# Side-chain replacements in a minibinder against a Xenorhabdus toxin

The target is a toxin from Xenorhabdus, or possibly one domain of it. Its binding site combines helices, loops and a few strand positions, with charged side chains alongside nonpolar surface and exposed backbone.

Target sequence: MTRLLTKLKVKVLIFILMTFSHFSHSISDKIELIDLIGLKLSQSNGVGTIEACRKWNLNTDDIYKIFKISNKYEYNPHREFDYAPCDMEGKVSLNGEIWNFYINGGGITILKKNNDTIYLGCNSKECDPFFLFPFDDTNL

Starting binder, 64 residues: MSETITVYYDGEPREVTIREGATIRKFAEPNHYVVHIENDYQLTLKEEDGEYYVDWYYDPDNAR

Modelled complex:
Amino acid sequence: MTRLLTKLKVKVLIFILMTFSHFSHSISDKIELIDLIGLKLSQSNGVGTIEACRKWNLNTDDIYKIFKISNKYEYNPHREFDYAPCDMEGKVSLNGEIWNFYINGGGITILKKNNDTIYLGCNSKECDPFFLFPFDDTNL
Amino acid sequence: MSETITVYYDGEPREVTIREGATIRKFAEPNHYVVHIENDYQLTLKEEDGEYYVDWYYDPDNAR
Repeated sequence: MTRLLTKLKVKVLIFILMTFSHFSHSISDKIELIDLIGLKLSQSNGVGTIEACRKWNLNTDDIYKIFKISNKYEYNPHREFDYAPCDMEGKVSLNGEIWNFYINGGGITILKKNNDTIYLGCNSKECDPFFLFPFDDTNL
Repeated sequence: MSETITVYYDGEPREVTIREGATIRKFAEPNHYVVHIENDYQLTLKEEDGEYYVDWYYDPDNAR
């Protein structure tokens, strides 16, 4: 009896750990947009680049999609993404905790809460409608 | 296989080396491009009359 229960618990634990290891591109089970502060432009001398930023817009559904499909990074992945002189800023609740978000026009999102930082990057074809550097236009 | 291109910055021609494996890619604004160069800088370029002009640059050392 005891030996069989121990074997079953070990198999269940291994299964849980394996499924947990295949979890997940989502940063949270519960994501709630709290405030969309809006577009912020960097101070720069790039007239054409700034004009592209002025035309850039994300609605609520876009922002939720970006959070859902972006990959998490353990560092700022600036080498893997393009940067634009603009961010879409706001506040989001992740499992009940409020984070500031900064979605760059090039596909990197930074979430900040106190001393905690989460880096996200949207680098799949699904990301193309949301950012200033569409993948398909450059590969042709 | 690093390619070198000429860009105009502040009215002066400069040669920059494109980062290994990087390419010049289209930006959302017409006649604008983005390229990653050596030293991890990123340039946004405006093309006018066959020439590239630096419109904006990103210095990763100033990133947050």

The structures and binding effects described here are all computed, not measured. Each step alters the working design, the best binder so far, and its replacements carry forward only where stated.

## Step 1: R64W

Binder loop residue R64 only grazes target N76, I110, K112 and Y119. What does tryptophan do here?

Predicted affinity increases, and R64W joins the working design. W64 rests against target Y83, so its broad ring probably offers better packing than the flexible arginine.

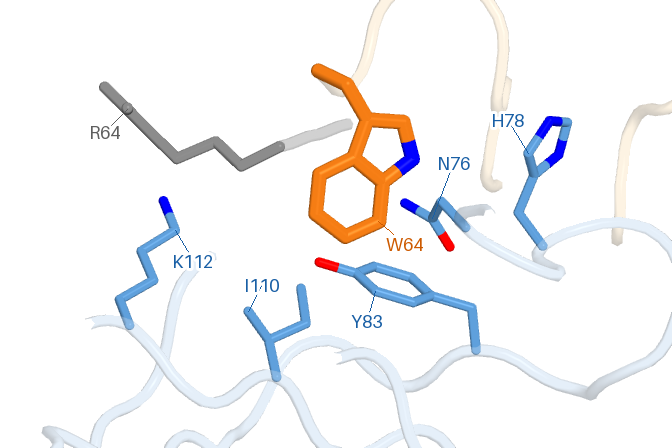
R64W near target N76, H78, Y83, I110 and K112, with the old side chain gray, the new one orange and target residues blue. These views use one predicted model apiece and draw its polar contacts as dashes; the text follows the consensus of the predictions, so the two can differ.

## Step 2: Y58F

Y58, on binder strand 5, packs against target Y83. What happens without its hydroxyl?

Predicted binding is much weaker. F58 still meets Y83, so the local contact does not explain the drop. Elsewhere, contacts rearrange, and binder E29 loses its salt bridge to target K55.

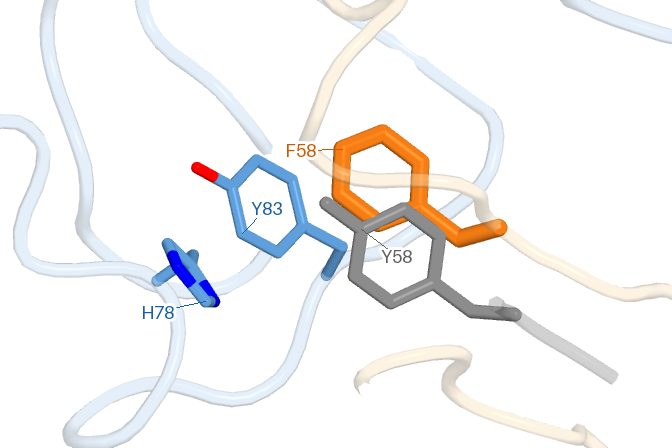
Y58F beside target H78 and Y83.

## Step 3: R25H and V34W

Binder loop residue R25 forms salt bridges with target D82 and D136, while V34 on strand 3 touches target F133. How do histidine and tryptophan compare?

Together they are predicted to destabilize the complex greatly. H25 only hydrogen-bonds to D136, and W34 lies against D82 and F133. Lost charge pairing, added bulk or both could be responsible.

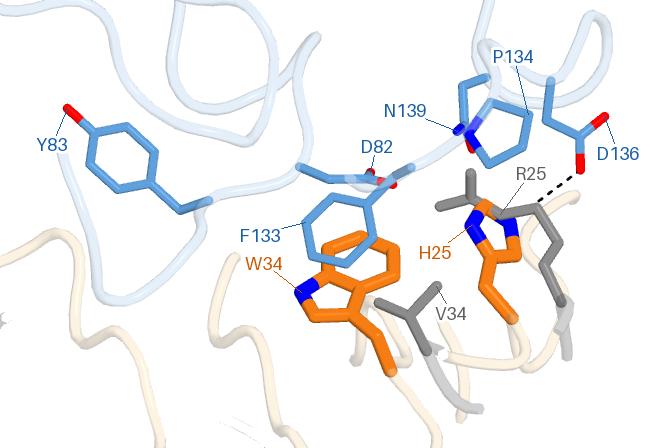
R25H and V34W with target D82, F133 and D136.

## Step 4: F27I

The binder's loop residue F27 contacts target A52 and F133. How does isoleucine fare?

This variant is expected to be a weaker binder. I27 keeps F133 but loses A52, suggesting that the ring spans this nonpolar patch better.

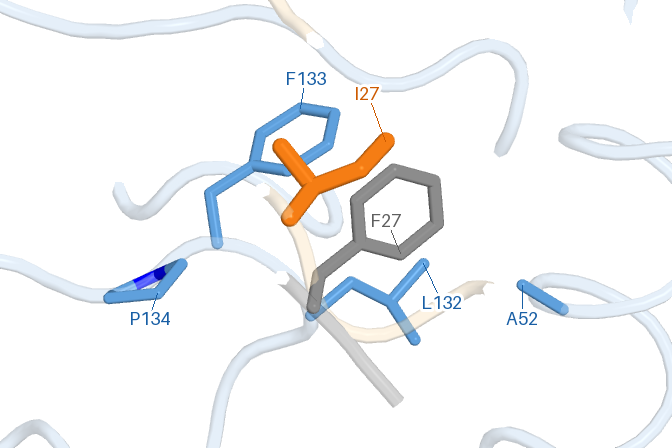
F27I among target A52, L132, F133 and P134.

## Step 5: E29L

In the same binder loop, E29 lies against target G48 and E51 and forms a salt bridge with K55. What does leucine change?

Predicted affinity decreases. L29 touches target G48 and A52, but this packing apparently cannot repay the lost salt bridge.

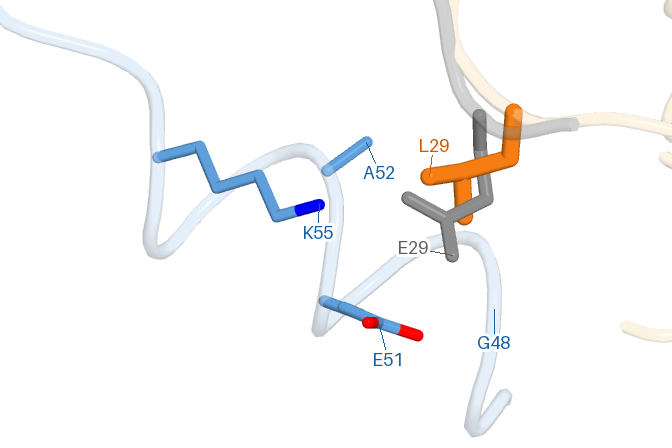
E29L near target G48, E51, A52 and K55.

## Step 6: R25K

Binder R25 pairs with target D82 and D136. What is the effect of lysine, which is also positive?

The replacement is predicted to weaken binding. K25 pairs only with D82. Arginine's longer reach and forked tip probably let it engage both carboxylates.

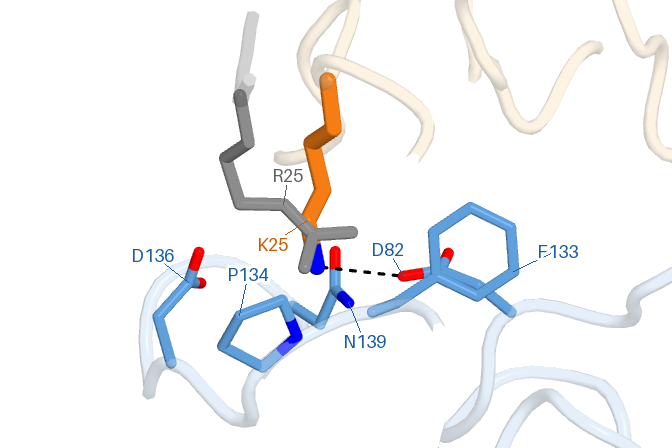
R25K with target D82, F133 and D136.

## Step 7: F27Y

Binder F27 sits against target A52 and F133. What follows from adding a hydroxyl?

Predicted binding is weaker. Y27 retains those partners, packs against target T49 and hydrogen-bonds to its backbone. However, the pose shifts and binder T44 and D55 lose hydrogen bonds, so accommodating the hydroxyl may cost more than it returns.

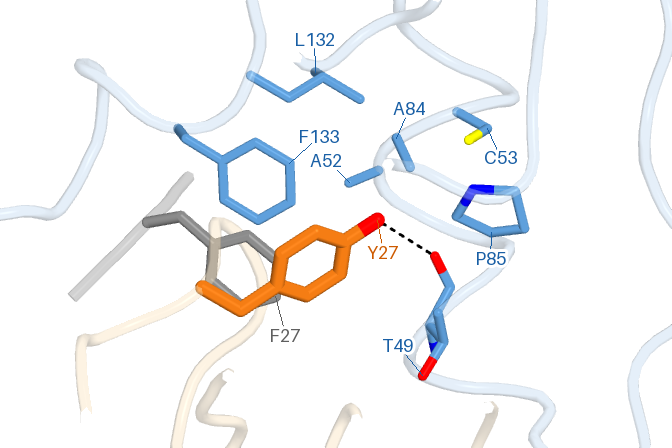
F27Y among target T49, A52, L132 and F133.

## Step 8: K26I and D40Q

Binder loop residue K26 brushes target P134, and D40 on strand 4 forms a salt bridge with target R79. What if both become neutral?

Predicted affinity decreases sharply. The binder cannot be placed reliably, leaving its new contacts unknown. Losing the attraction to R79 is a plausible cause, but neither replacement is tested alone.

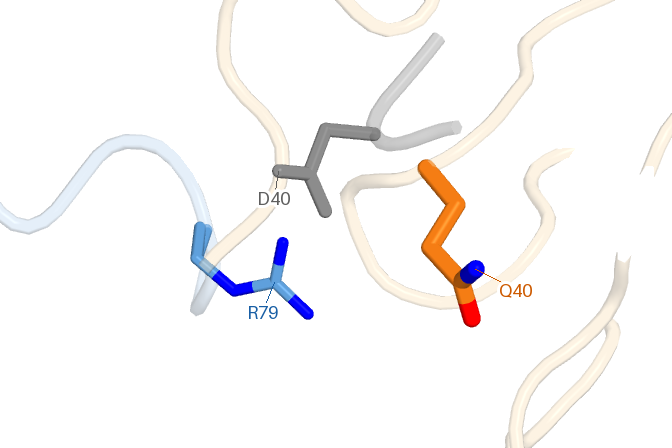
D40Q near target R79, with the variant overlaid on the earlier design's pose.

## Step 9: Q42D

Q42, on binder strand 4, packs against target D82 and Y83 and hydrogen-bonds to the Y83 backbone. How does aspartate compare?

It is predicted to destabilize the complex severely, and no dependable pose emerges. Aspartate may be too short to reach that backbone, cannot donate a side-chain hydrogen bond, and could repel D82.

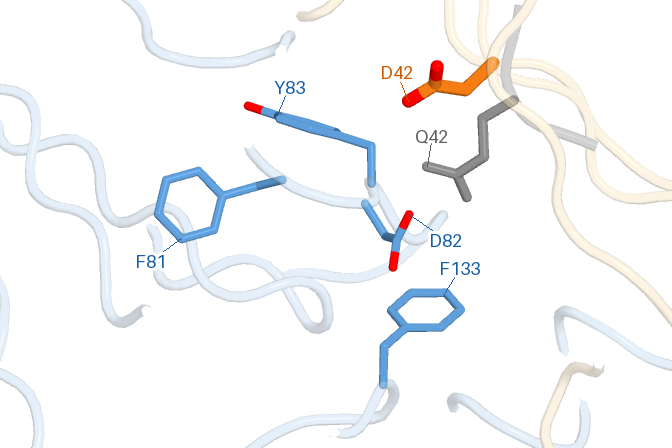
Q42D beside target F81, D82, Y83 and F133.

## Step 10: T23P

Binder loop residue T23 makes marginal contact with target D136. What does proline do?

Predicted binding is weaker. P23 has no consistent target partner, the pose moves, and binder E29 loses its salt bridge to target K55. Proline's restricted backbone may reshape the loop.

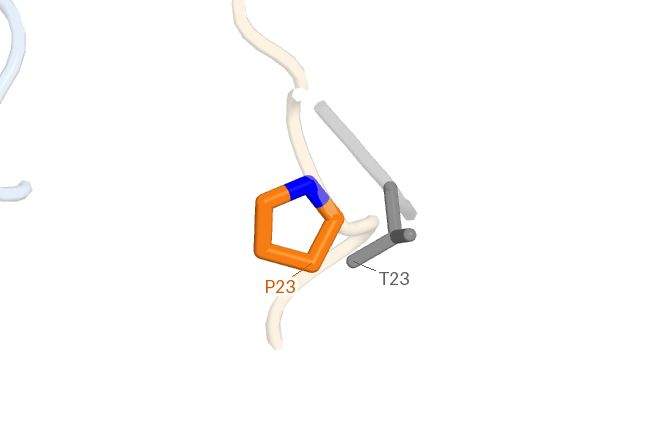
T23P, with the old binder overlaid on the new pose.

## Step 11: G21T

G21 sits in a binder loop without lasting target contact. What happens when it gains a side chain?

Predicted affinity decreases. T21 also stays clear of the target, while binder T44 and D55 lose hydrogen bonds. The effect seems indirect, perhaps because the loop prefers glycine's backbone freedom.

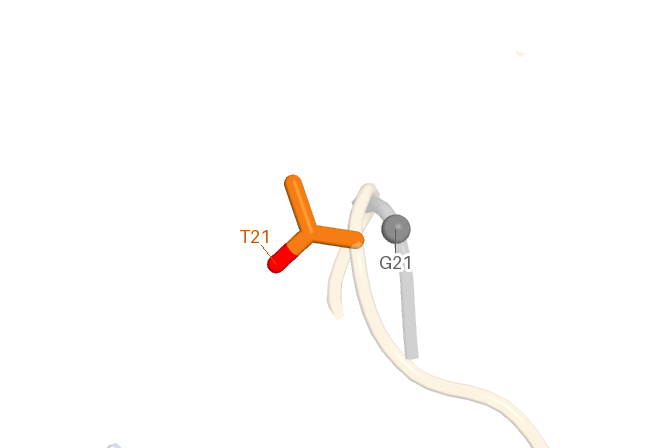
G21T, with the old binder superimposed on the new pose.

## Step 12: Q42V and W64R

Binder Q42 engages target D82 and the Y83 backbone, and binder W64 leans on Y83. How does valine at 42 fare with arginine back at 64?

The pair is predicted to weaken binding. V42 scarcely reaches Y83, while R64 forms a salt bridge with target E89 and touches Y102 and I110. Those gains apparently fail to offset giving up glutamine and tryptophan.

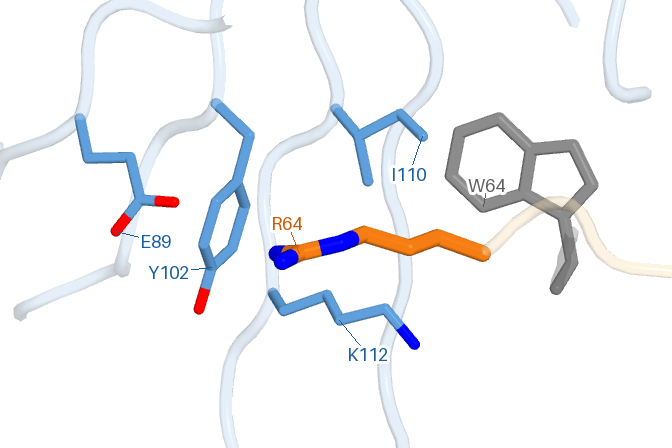
W64R near target E89, Y102, I110 and K112, with the old binder overlaid on the new pose.

## Step 13: T44I and Y58F

T44, on binder strand 4, hydrogen-bonds to target T49 and touches F133, while binder Y58 meets target Y83. What if neither position carries a hydroxyl?

Predicted binding is stronger, and both replacements enter the working design. I44 keeps the F133 contact, F58 meets target H78 and Y83, and binder F27 and A28 gain contacts with target L132.

This variant differs from that of step 2 only by T44I, so isoleucine helps when F58 is present, probably by suiting the nonpolar surface of F133. Whether F58 itself contributes remains unknown.

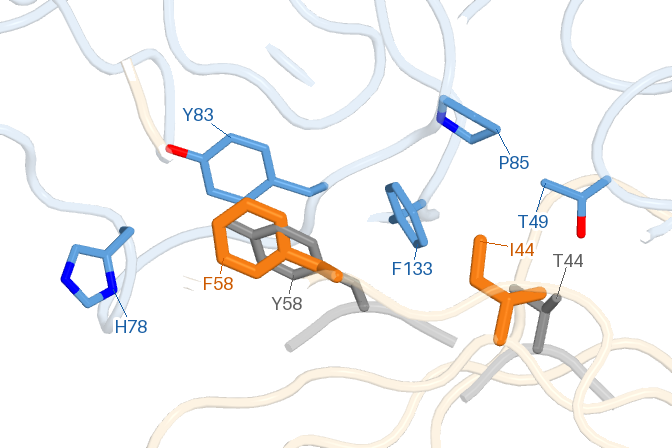
T44I and Y58F with target T49, H78, Y83 and F133.

## Step 14: A28I

Binder loop residue A28 touches target L132, and their backbones share a hydrogen bond. What does a larger, branched side chain do?

Predicted affinity increases, so the working design takes A28I. I28 preserves both interactions and may cover more of L132. Binder D55 also gains hydrogen bonds to target S44 and N45.

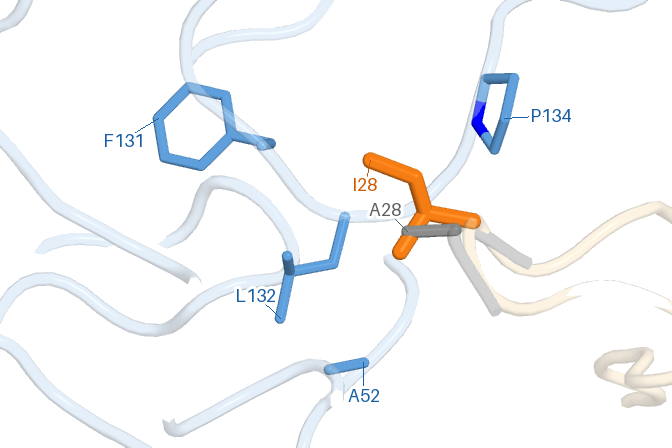
A28I near target A52, F131, L132 and P134.

## Step 15: I28W

Binder I28 holds target L132 through packing and backbone pairing. How does tryptophan compare?

The variant is expected to be a much weaker binder. W28 contacts target A52 and L132 and bonds to the L132 backbone, but backbone-to-backbone pairing disappears. Binder F27, E29 and I44 also lose contacts, suggesting that the ring is too bulky.

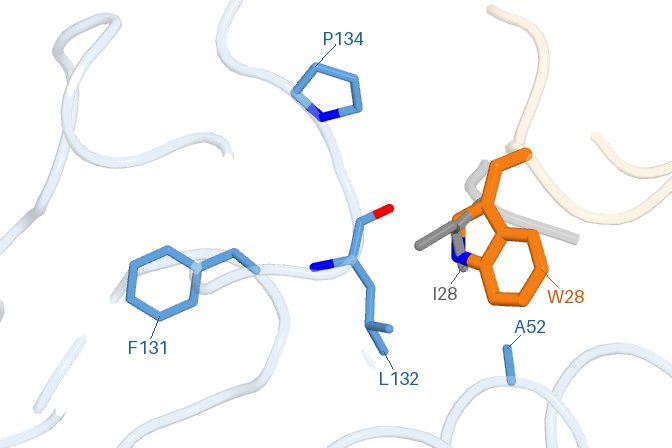
I28W near target A52, F131, L132 and P134.

## Step 16: Q42A

Binder Q42 now hydrogen-bonds to the backbone of target H78, F81 and Y83 and rests against D82. What does trimming it to alanine do?

Predicted binding is weaker. A42 makes no persistent target contact. Together with the aspartate and valine variants, this suggests that the site needs glutamine's reach and amide group.

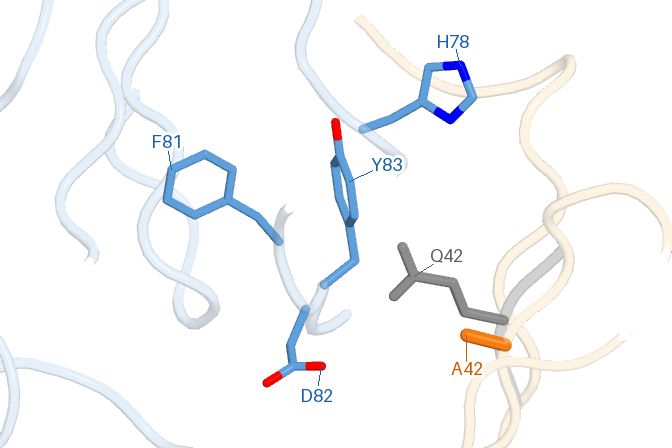
Q42A beside target H78, F81, D82 and Y83.

## Step 17: D40L

Binder D40 lies against target H78 and R79, forming a salt bridge with the latter. What happens with leucine?

D40L is predicted to destabilize the complex. L40 only skims R79, and binder Q42 loses its bonds to target H78 and F81. The salt bridge probably helps position this strand.

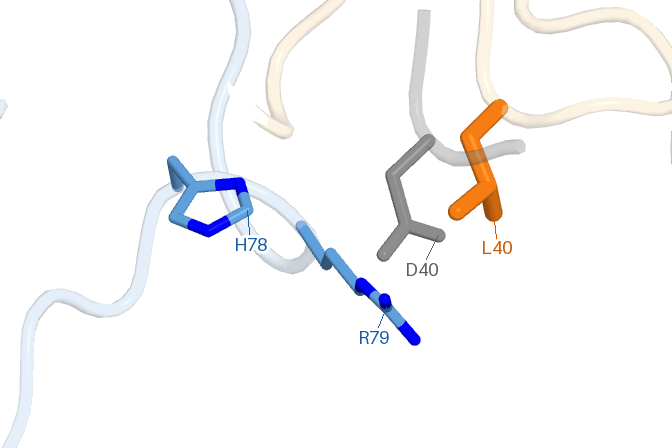
D40L beside target H78 and R79.

## What this target wants from a binder

The best design comes from step 14 and carries A28I, T44I, Y58F and R64W. Its predicted binding is much stronger than that of the start, and its interface is modelled with confidence.

Final sequence: MSETITVYYDGEPREVTIREGATIRKFIEPNHYVVHIENDYQLILKEEDGEYYVDWYFDPDNAW

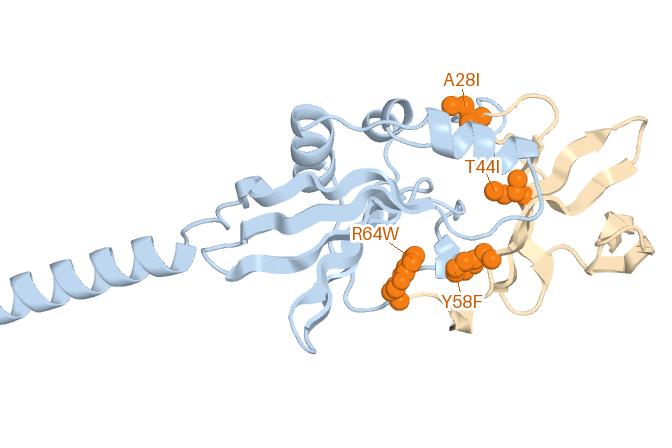
The final complex, with the target pale blue, the binder pale orange and side chains that differ from the start as orange spheres.

The predictions favor well-fitted nonpolar side chains around target L132 and F133: phenylalanine at binder position 27, isoleucine at 28, and isoleucine at 44, tested only alongside F58. They also favor tryptophan at 64, although its target partners vary and end up as D87 and I110. Binder D55 and W56 engage the target stretch from Q43 to T49 but are never varied.

Among polar positions, the predictions favor complementary charges: binder R25 with target D82, binder E29 with target K55, and binder D40 with target R79. Glutamine at 42 supplies hydrogen bonds to the target backbone.

They disfavor removing those charges, shortening binder R25 or Q42, placing isoleucine or tyrosine at 27, enlarging 28 to tryptophan, and making Y58F alone. G21T and T23P are disfavored too, even though these loop positions have little or no contact with the target.